# A minibinder against a Photobacterium DksA-type zinc finger protein

The target was a DksA-type zinc finger protein from Photobacterium, possibly a single domain of it.

Target sequence: MTTSDKLYDQLQQRLEQEHGMLSRELKHEMLLNTLVPSATAIENAELSELIVMAKSSFIPNLFDLAARMERVDAAVCSVKLGMYGLCVDCEEEIALEDLEQDPAQPRCSSCREHSRYHHDS

Starting binder, 93 residues: PSSEEVLKGLSPEEALQVRQTFNIIAALAKKKPEALLASSERHRDEMWRILAEEGAEALYDFKMDNLDSPEMGLSPEELAEVKADVDELAAEQ

Folding the sequences together gives this model.
Amino acid sequence: MTTSDKLYDQLQQRLEQEHGMLSRELKHEMLLNTLVPSATAIENAELSELIVMAKSSFIPNLFDLAARMERVDAAVCSVKLGMYGLCVDCEEEIALEDLEQDPAQPRCSSCREHSRYHHDS
Amino acid sequence: PSSEEVLKGLSPEEALQVRQTFNIIAALAKKKPEALLASSERHRDEMWRILAEEGAEALYDFKMDNLDSPEMGLSPEELAEVKADVDELAAEQ
Repeated sequence: MTTSDKLYDQLQQRLEQEHGMLSRELKHEMLLNTLVPSATAIENAELSELIVMAKSSFIPNLFDLAARMERVDAAVCSVKLGMYGLCVDCEEEIALEDLEQDPAQPRCSSCREHSRYHHDS
Repeated sequence: PSSEEVLKGLSPEEALQVRQTFNIIAALAKKKPEALLASSERHRDEMWRILAEEGAEALYDFKMDNLDSPEMGLSPEELAEVKADVDELAAEQ
């Protein structure tokens, strides 16, 4: 196992740990809020259904949690597809420094910088 | 104020009405998840503002109007099914 392989393995471990934590936290928050319709519905829902419900939530805390969960889940999917570390917009490699700061980072610095300049046009 | 502060300030009656709004969201998530996500992206901040500034009844009325809107893309049959699902969820509470 090369040094680069070890670094990517560590990033993948962090990603899987966060994925598990967020999955449990999303269910927990939805079950603790007496505002959701049914404990059985939440306990039996697929992750994709929970993300849709929470992202469709007008409650900022649930939306933020679901948005992070979705971002982390997409990164886990990219690992499974052998595409981890590639920018979703331009397909160039994301800097390791950026992945070390956030293993779920979907974009290279260039594409992030471009996006920042185009809001509110 | 934080999400927790707003939600803790709800009376039991207000919390019940917010729960009914979530019943609509849950029913739509099963029937039209893509339309629901698009609608939420458009209206999420406004819905939070309505709850915080106008109250839970106003929020429910807003979401009921949204449910009937052309952008939601429900056929009459689908709309009736969603409303029946909402009633069923409410009865479980």

The site included two largely hydrophobic target loops, one around L35 and P37 and one around F58 and I59, plus the helix bearing V52, K55 and S56. The starting binder met it mainly through helices 2 and 3. All structures and binding effects here were inferred by computation, and none was measured. Below, target residues are always labelled as such, and all others belong to the binder.

## The C-terminus and the central helices

Mutant 1 carried Q93L, at a terminal glutamine that grazed target V36 and P37. Predicted affinity was about the same as for the starting design. The leucine found no lasting partner, suggesting that the chain end was poorly placed to bury a hydrophobic group.

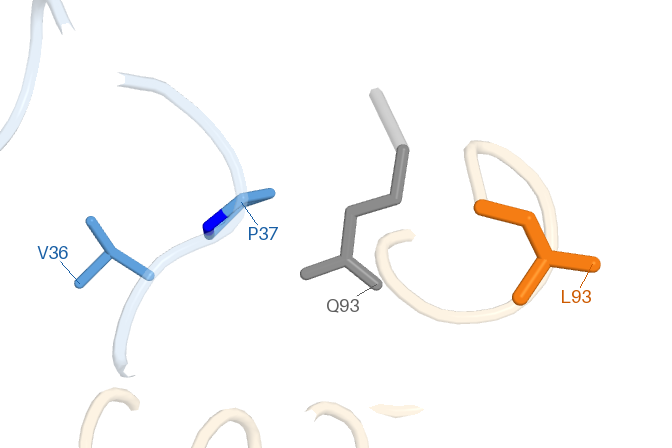
Q93L beside target V36 and P37, with the old side chain gray, the new one orange and target residues blue. Only one of the repeated predictions is pictured each time, with dashes for its possible hydrogen bonds; the text counts only contacts that most of the models share.

Mutant 2 combined V18L, N23M and R44Y. V18 had rested on target L35 and F58, N23 had brushed target P37, and R44 had lain against target F58 and F63. The mutant ranked level with the starting design, which was retained. L18 and M23 reproduced the old contacts, while Y44 kept only target F58. I25 and M47 left that ring, and S40 lost its hydrogen bond to the target K55 backbone, without an evident net cost.

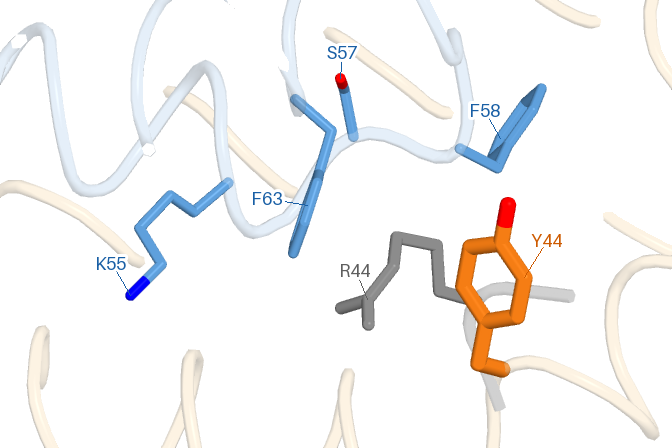
R44Y with target K55, S57, F58 and F63.

Mutant 3 introduced A26F in helix 2, where alanine had scarcely reached target P37 and M53. The modelled interaction got stronger, and this became the best design so far. F26 packed against both residues, and K30 gained a salt bridge to target E49. Proline and methionine offer good nonpolar surfaces for an aromatic ring, which probably filled space that alanine had left open.

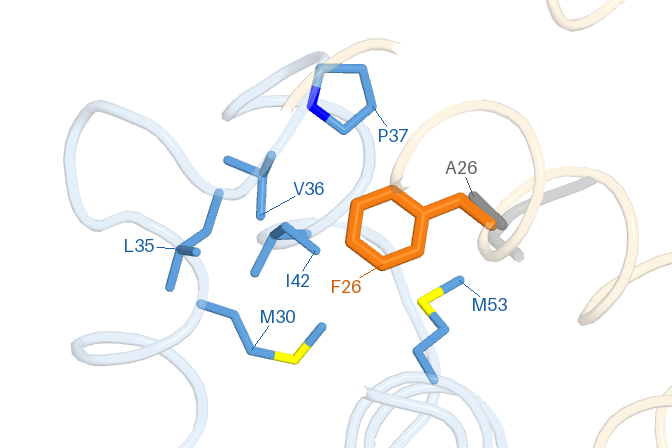
A26F among target M30, L35, V36, P37, I42 and M53.

## Helix 1 and contacts along the target helix

Mutant 4 paired L7K with S40A. L7 had packed against target L35 and I59, while S40 had touched target S56 and hydrogen-bonded to the target K55 backbone. Predicted binding hardly changed, and the pair was not kept. K7 only skimmed target N61, and A40 stayed on target S56. New hydrogen bonds from R44 and W48 to the backbone of target K55 and F58, respectively, may have offset the losses.

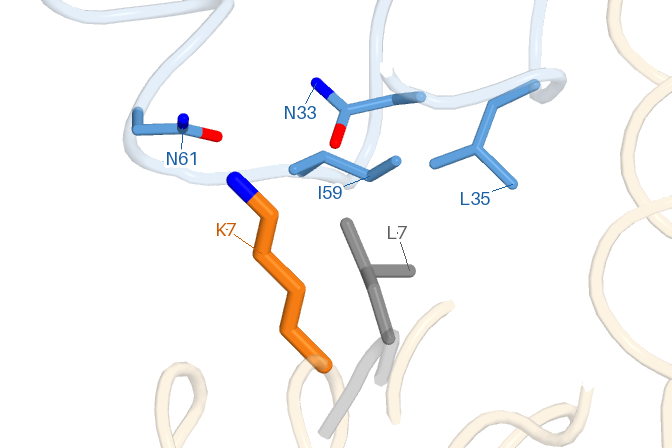
L7K near target N33, L35, I59 and N61.

Mutant 5 carried E4D and S40N, replacing a glutamate at the edge of target N61 and the serine beside target K55 and S56. Predicted affinity was lower. N40 preserved the serine's contacts, but D4 had no stable partner, the K30 salt bridge disappeared, and L89 left target P37. These indirect losses may have mattered, though neither substitution was tested alone.

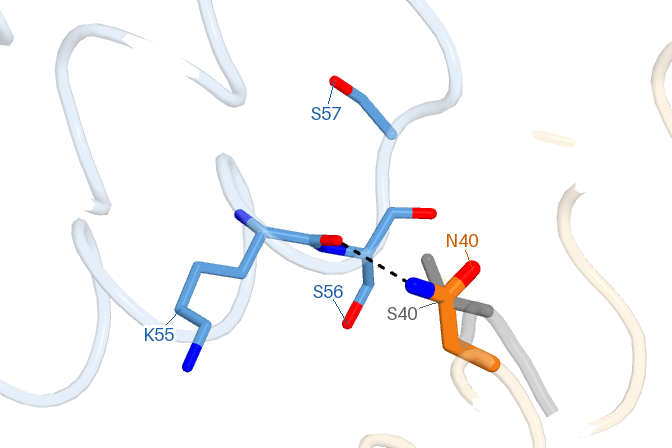
S40N beside target K55, S56 and S57.

Mutant 6 joined A29F to L89M. A29 had lightly touched target V52 and M53, and L89 had rested on target P37. It ranked about even with the best design so far and was set aside. F29 covered target E49, V52 and M53, but M89 disengaged and the K30 salt bridge was lost, so gains and losses may have cancelled.

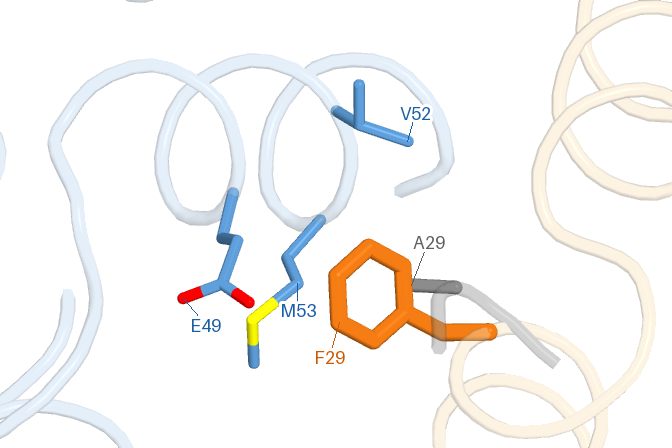
A29F with target E49, V52 and M53.

## Around target F58, I59 and P60

Mutant 7 made the single substitution W48F in helix 3, where tryptophan had spanned target F58, I59 and P60. Expected affinity was essentially unchanged, and the mutant was not adopted. F48 only grazed target F58, while F22 and I25 gained contact with target M53. The broad tryptophan contact therefore appeared replaceable.

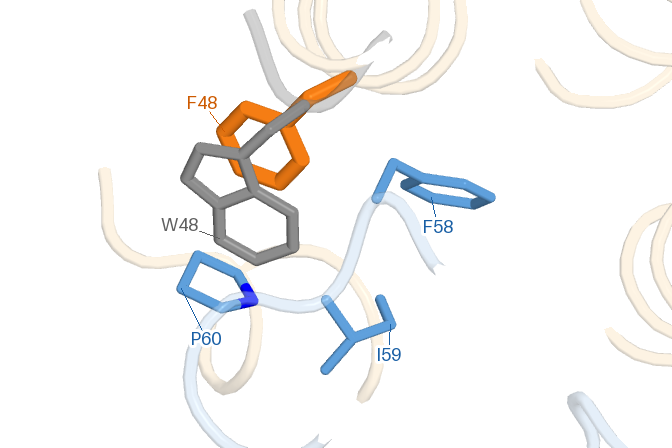
W48F beside target F58, I59 and P60.

Mutant 8 combined S3P, N23R and W48F. S3 had contacted target N61, N23 had brushed target P37, and W48 had covered target F58 through P60. Together they were predicted to strengthen binding, and all were carried forward alongside F26. P3 settled on target P60, R23 packed against target P37, and E92 gained a hydrogen bond to target S38, although I25 left target F58 and S40 lost its hydrogen bond. Since W48F alone had been neutral, the gain probably involved P3, R23 or both, each able to lay nonpolar carbons against a proline ring.

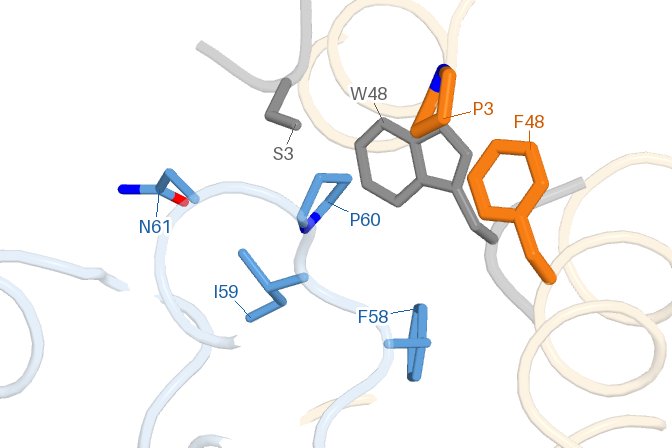
W48F and S3P with target F58, I59, P60 and N61.

Mutant 9 carried P3L, replacing the proline that sat on target P60. The modelled interaction got weaker. L3 reached target N33, L35 and I59 instead, while L7 lost target L35 and I59, and R19 lost its hydrogen bond to the target T34 backbone. The new leucine seemed to displace a neighbour from surface that was already covered.

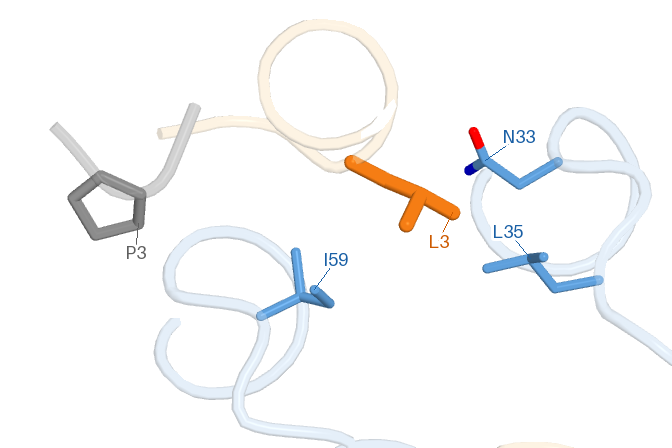
P3L near target N33, L35 and I59, with the old binder laid onto the new pose.

Mutant 10 placed P3F at the same contact with target P60. Predicted affinity stayed about level, so proline remained. F3 held target P60 and added target F58. Read beside the leucine result, this suggested that a larger residue was tolerated if it preserved the existing packing.

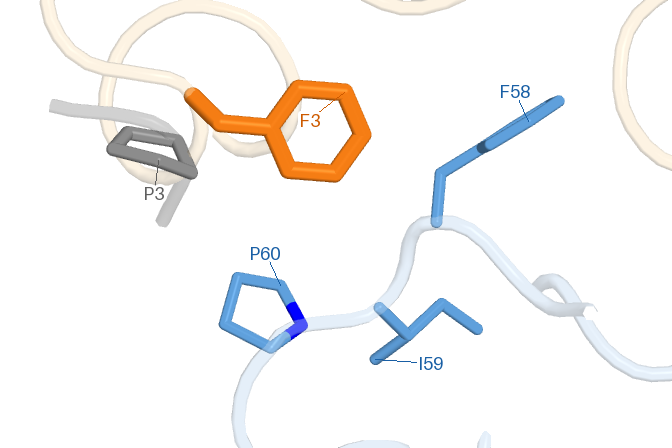
P3F with target F58, I59 and P60.

## Helices 2 and 3 across the site

Mutant 11 introduced L36W in helix 3, where leucine had packed against target S56. Predicted affinity was far lower. W36 made only marginal contact with that serine, and a new contact between E4 and target P60 did not compensate. The rigid indole was probably too bulky to sit well there, although the contact changes alone did not explain so large a drop.

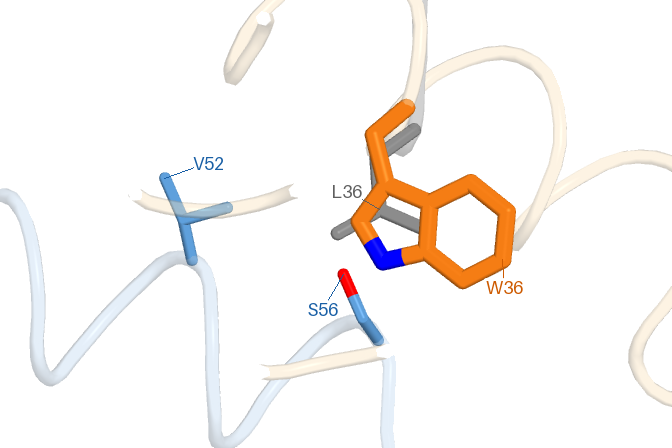
L36W beside target V52 and S56.

Mutant 12 combined P3F, F26A and S40G. P3 had rested on target P60, F26 on target P37 and M53, and S40 on target S56. The set was expected to reduce affinity. F3 contacted target I59 and P60, A26 still reached target P37 and M53, and G40 merely brushed target F58. With P3F neutral alone, the likelier causes were the smaller surface of alanine or the helix-loosening effect of glycine.

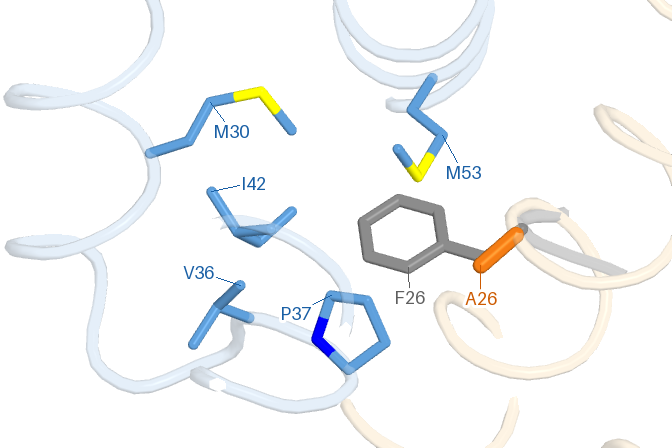
F26A among target M30, V36, P37, I42 and M53.

Mutant 13 paired P33W with L89N. P33 had sat against target V52, and L89 had been just within reach of target S38 and A41. It ranked far worse. No reliable binding arrangement was predicted, so new contacts could not be assigned. Crowding by tryptophan near target V52 was plausible, but could not be separated from the effect of a polar residue in helix 5.

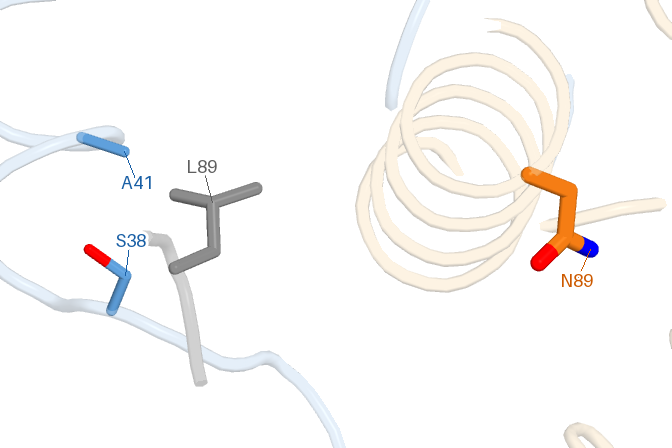
L89N near target S38 and A41, with the mutant laid onto the earlier design's pose.

Mutant 14 altered helix 3 with L36F, R44T and L51K, at residues that had contacted target S56, F63 and F58, respectively. The modelled interaction got much weaker, and the binder could not be placed with confidence. Added bulk at 36, a shorter reach at 44 and a charge beside target F58 could each have contributed.

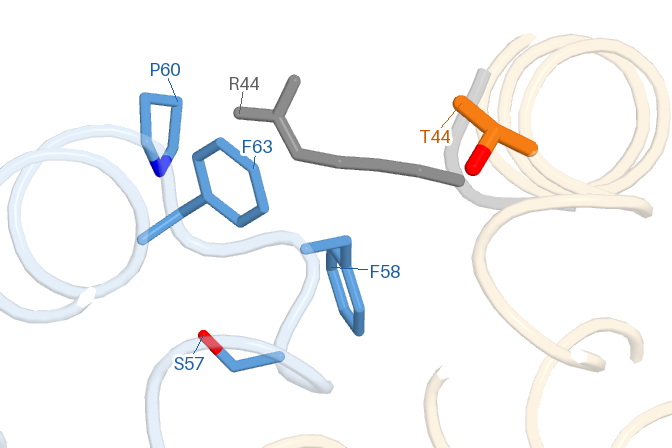
R44T near target S57, F58, P60 and F63, with the mutant laid onto the earlier design's pose.

Mutant 15 carried L51Y alone, at the leucine lying against target F58. It was predicted to weaken binding. Y51 kept that partner, but the binder shifted. V18 and T21 gained target F58 and V6 replaced L7 on target I59, while P3 left target P60 and A29 left target V52. Accommodating the larger ring apparently disturbed the fit elsewhere.

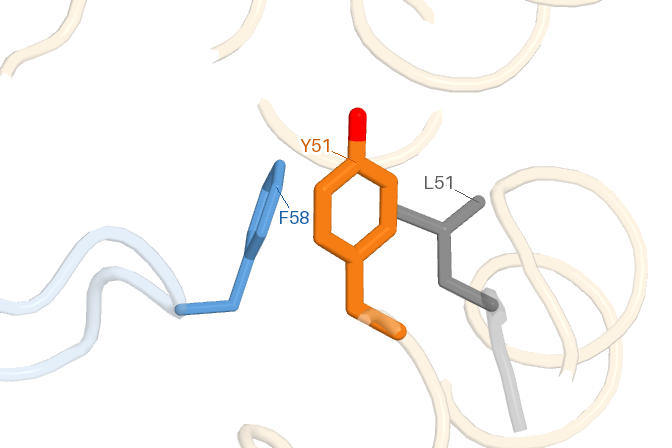
L51Y beside target F58.

Mutant 16 combined F22A and S40A. F22 had bridged target L35, S57, F58 and I59, and S40 had touched target S56. Predicted affinity was higher, making this the best design so far. A22 lay against target L35, V36 and P37, and A40 remained on target S56. P3 gained target F58 and R44 gained target S57, whereas L7 and R19 left target L35 and R19 lost its backbone hydrogen bond to target T34. Removing the ring may have let helix 2 sit closer to the target P37 loop, and alanine generally favors helices, but neither substitution was isolated.

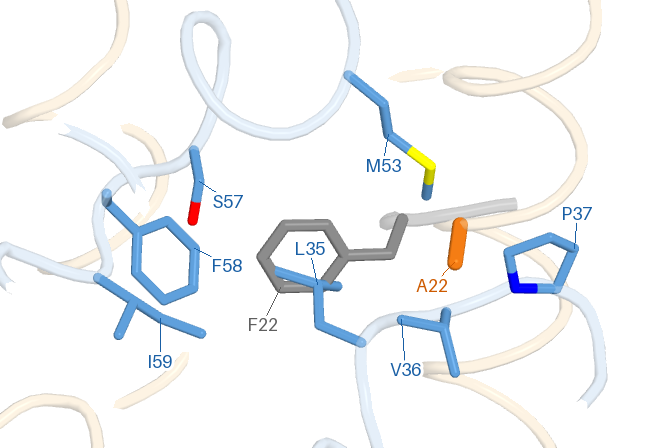
F22A among target L35, V36, P37, M53, S57, F58 and I59.

Mutant 17 introduced L36M at the leucine resting on target S56. It ranked worse and was dropped. M36 contacted target V52 instead. P3 lost target I59 and A22 lost target V36, although L7 regained target L35 and E92 hydrogen-bonded to target S38. As with tryptophan, the replacement seemed unable to reproduce the fit of leucine against target S56.

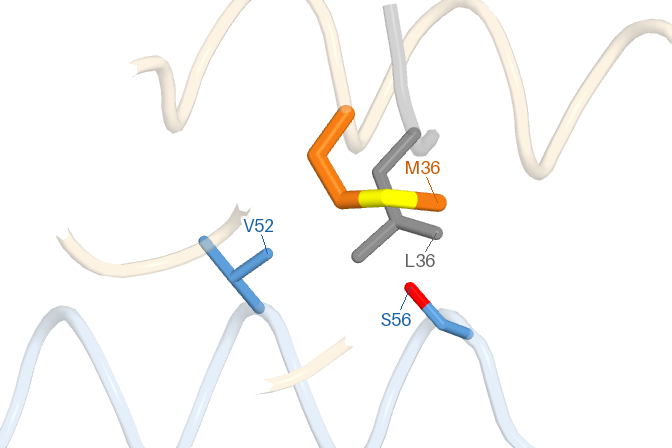
L36M with target V52 and S56.

## The whole interface

The best design overall was mutant 16, carrying S3P, F22A, N23R, A26F, S40A and W48F. It ranked far better than the starting design, and its interface was predicted with confidence.

Final binder: PSPEEVLKGLSPEEALQVRQTARIIFALAKKKPEALLASAERHRDEMFRILAEEGAEALYDFKMDNLDSPEMGLSPEELAEVKADVDELAAEQ

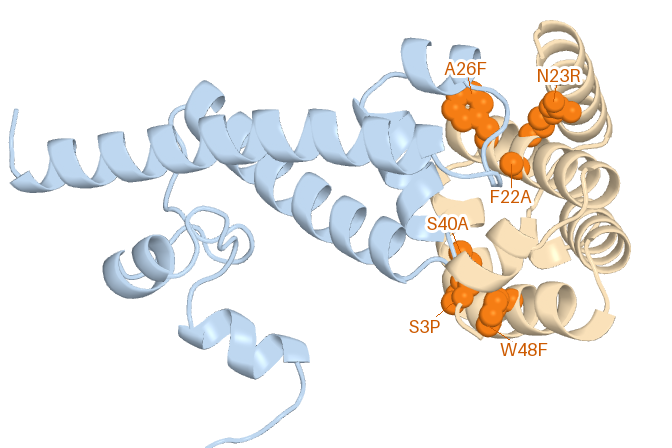
The final complex, with the target pale blue, the binder pale orange and side chains that differ from the start as orange spheres.

The predictions favored a mostly nonpolar face with side-chain size matched to each position. On helix 2, that meant a small A22 against target L35 through P37 and an aromatic F26 reaching target P37, A41, A45 and M53. R23 added packing and a backbone hydrogen bond at target P37. Of the retained substitutions, only A26F showed a predicted gain on its own.

On helix 3, the favored arrangement set P33, L36, L37 and a small A40 along target V52, K55 and S56. The long, polar R44 hydrogen-bonded to the backbone of target K55 and S57, and joined the hydrophobic M47, F48 and L51 around target F58. From helix 1, P3 covered target F58 through P60.

The predictions argued against leucine at 3, tryptophan or methionine at 36, and tyrosine at 51. Asparagine or glycine at 40, tryptophan at 33 and lysine at 51 were suspect only as parts of combinations. Added bulk was favored at 26, whereas 36 and 51 were best left as leucine.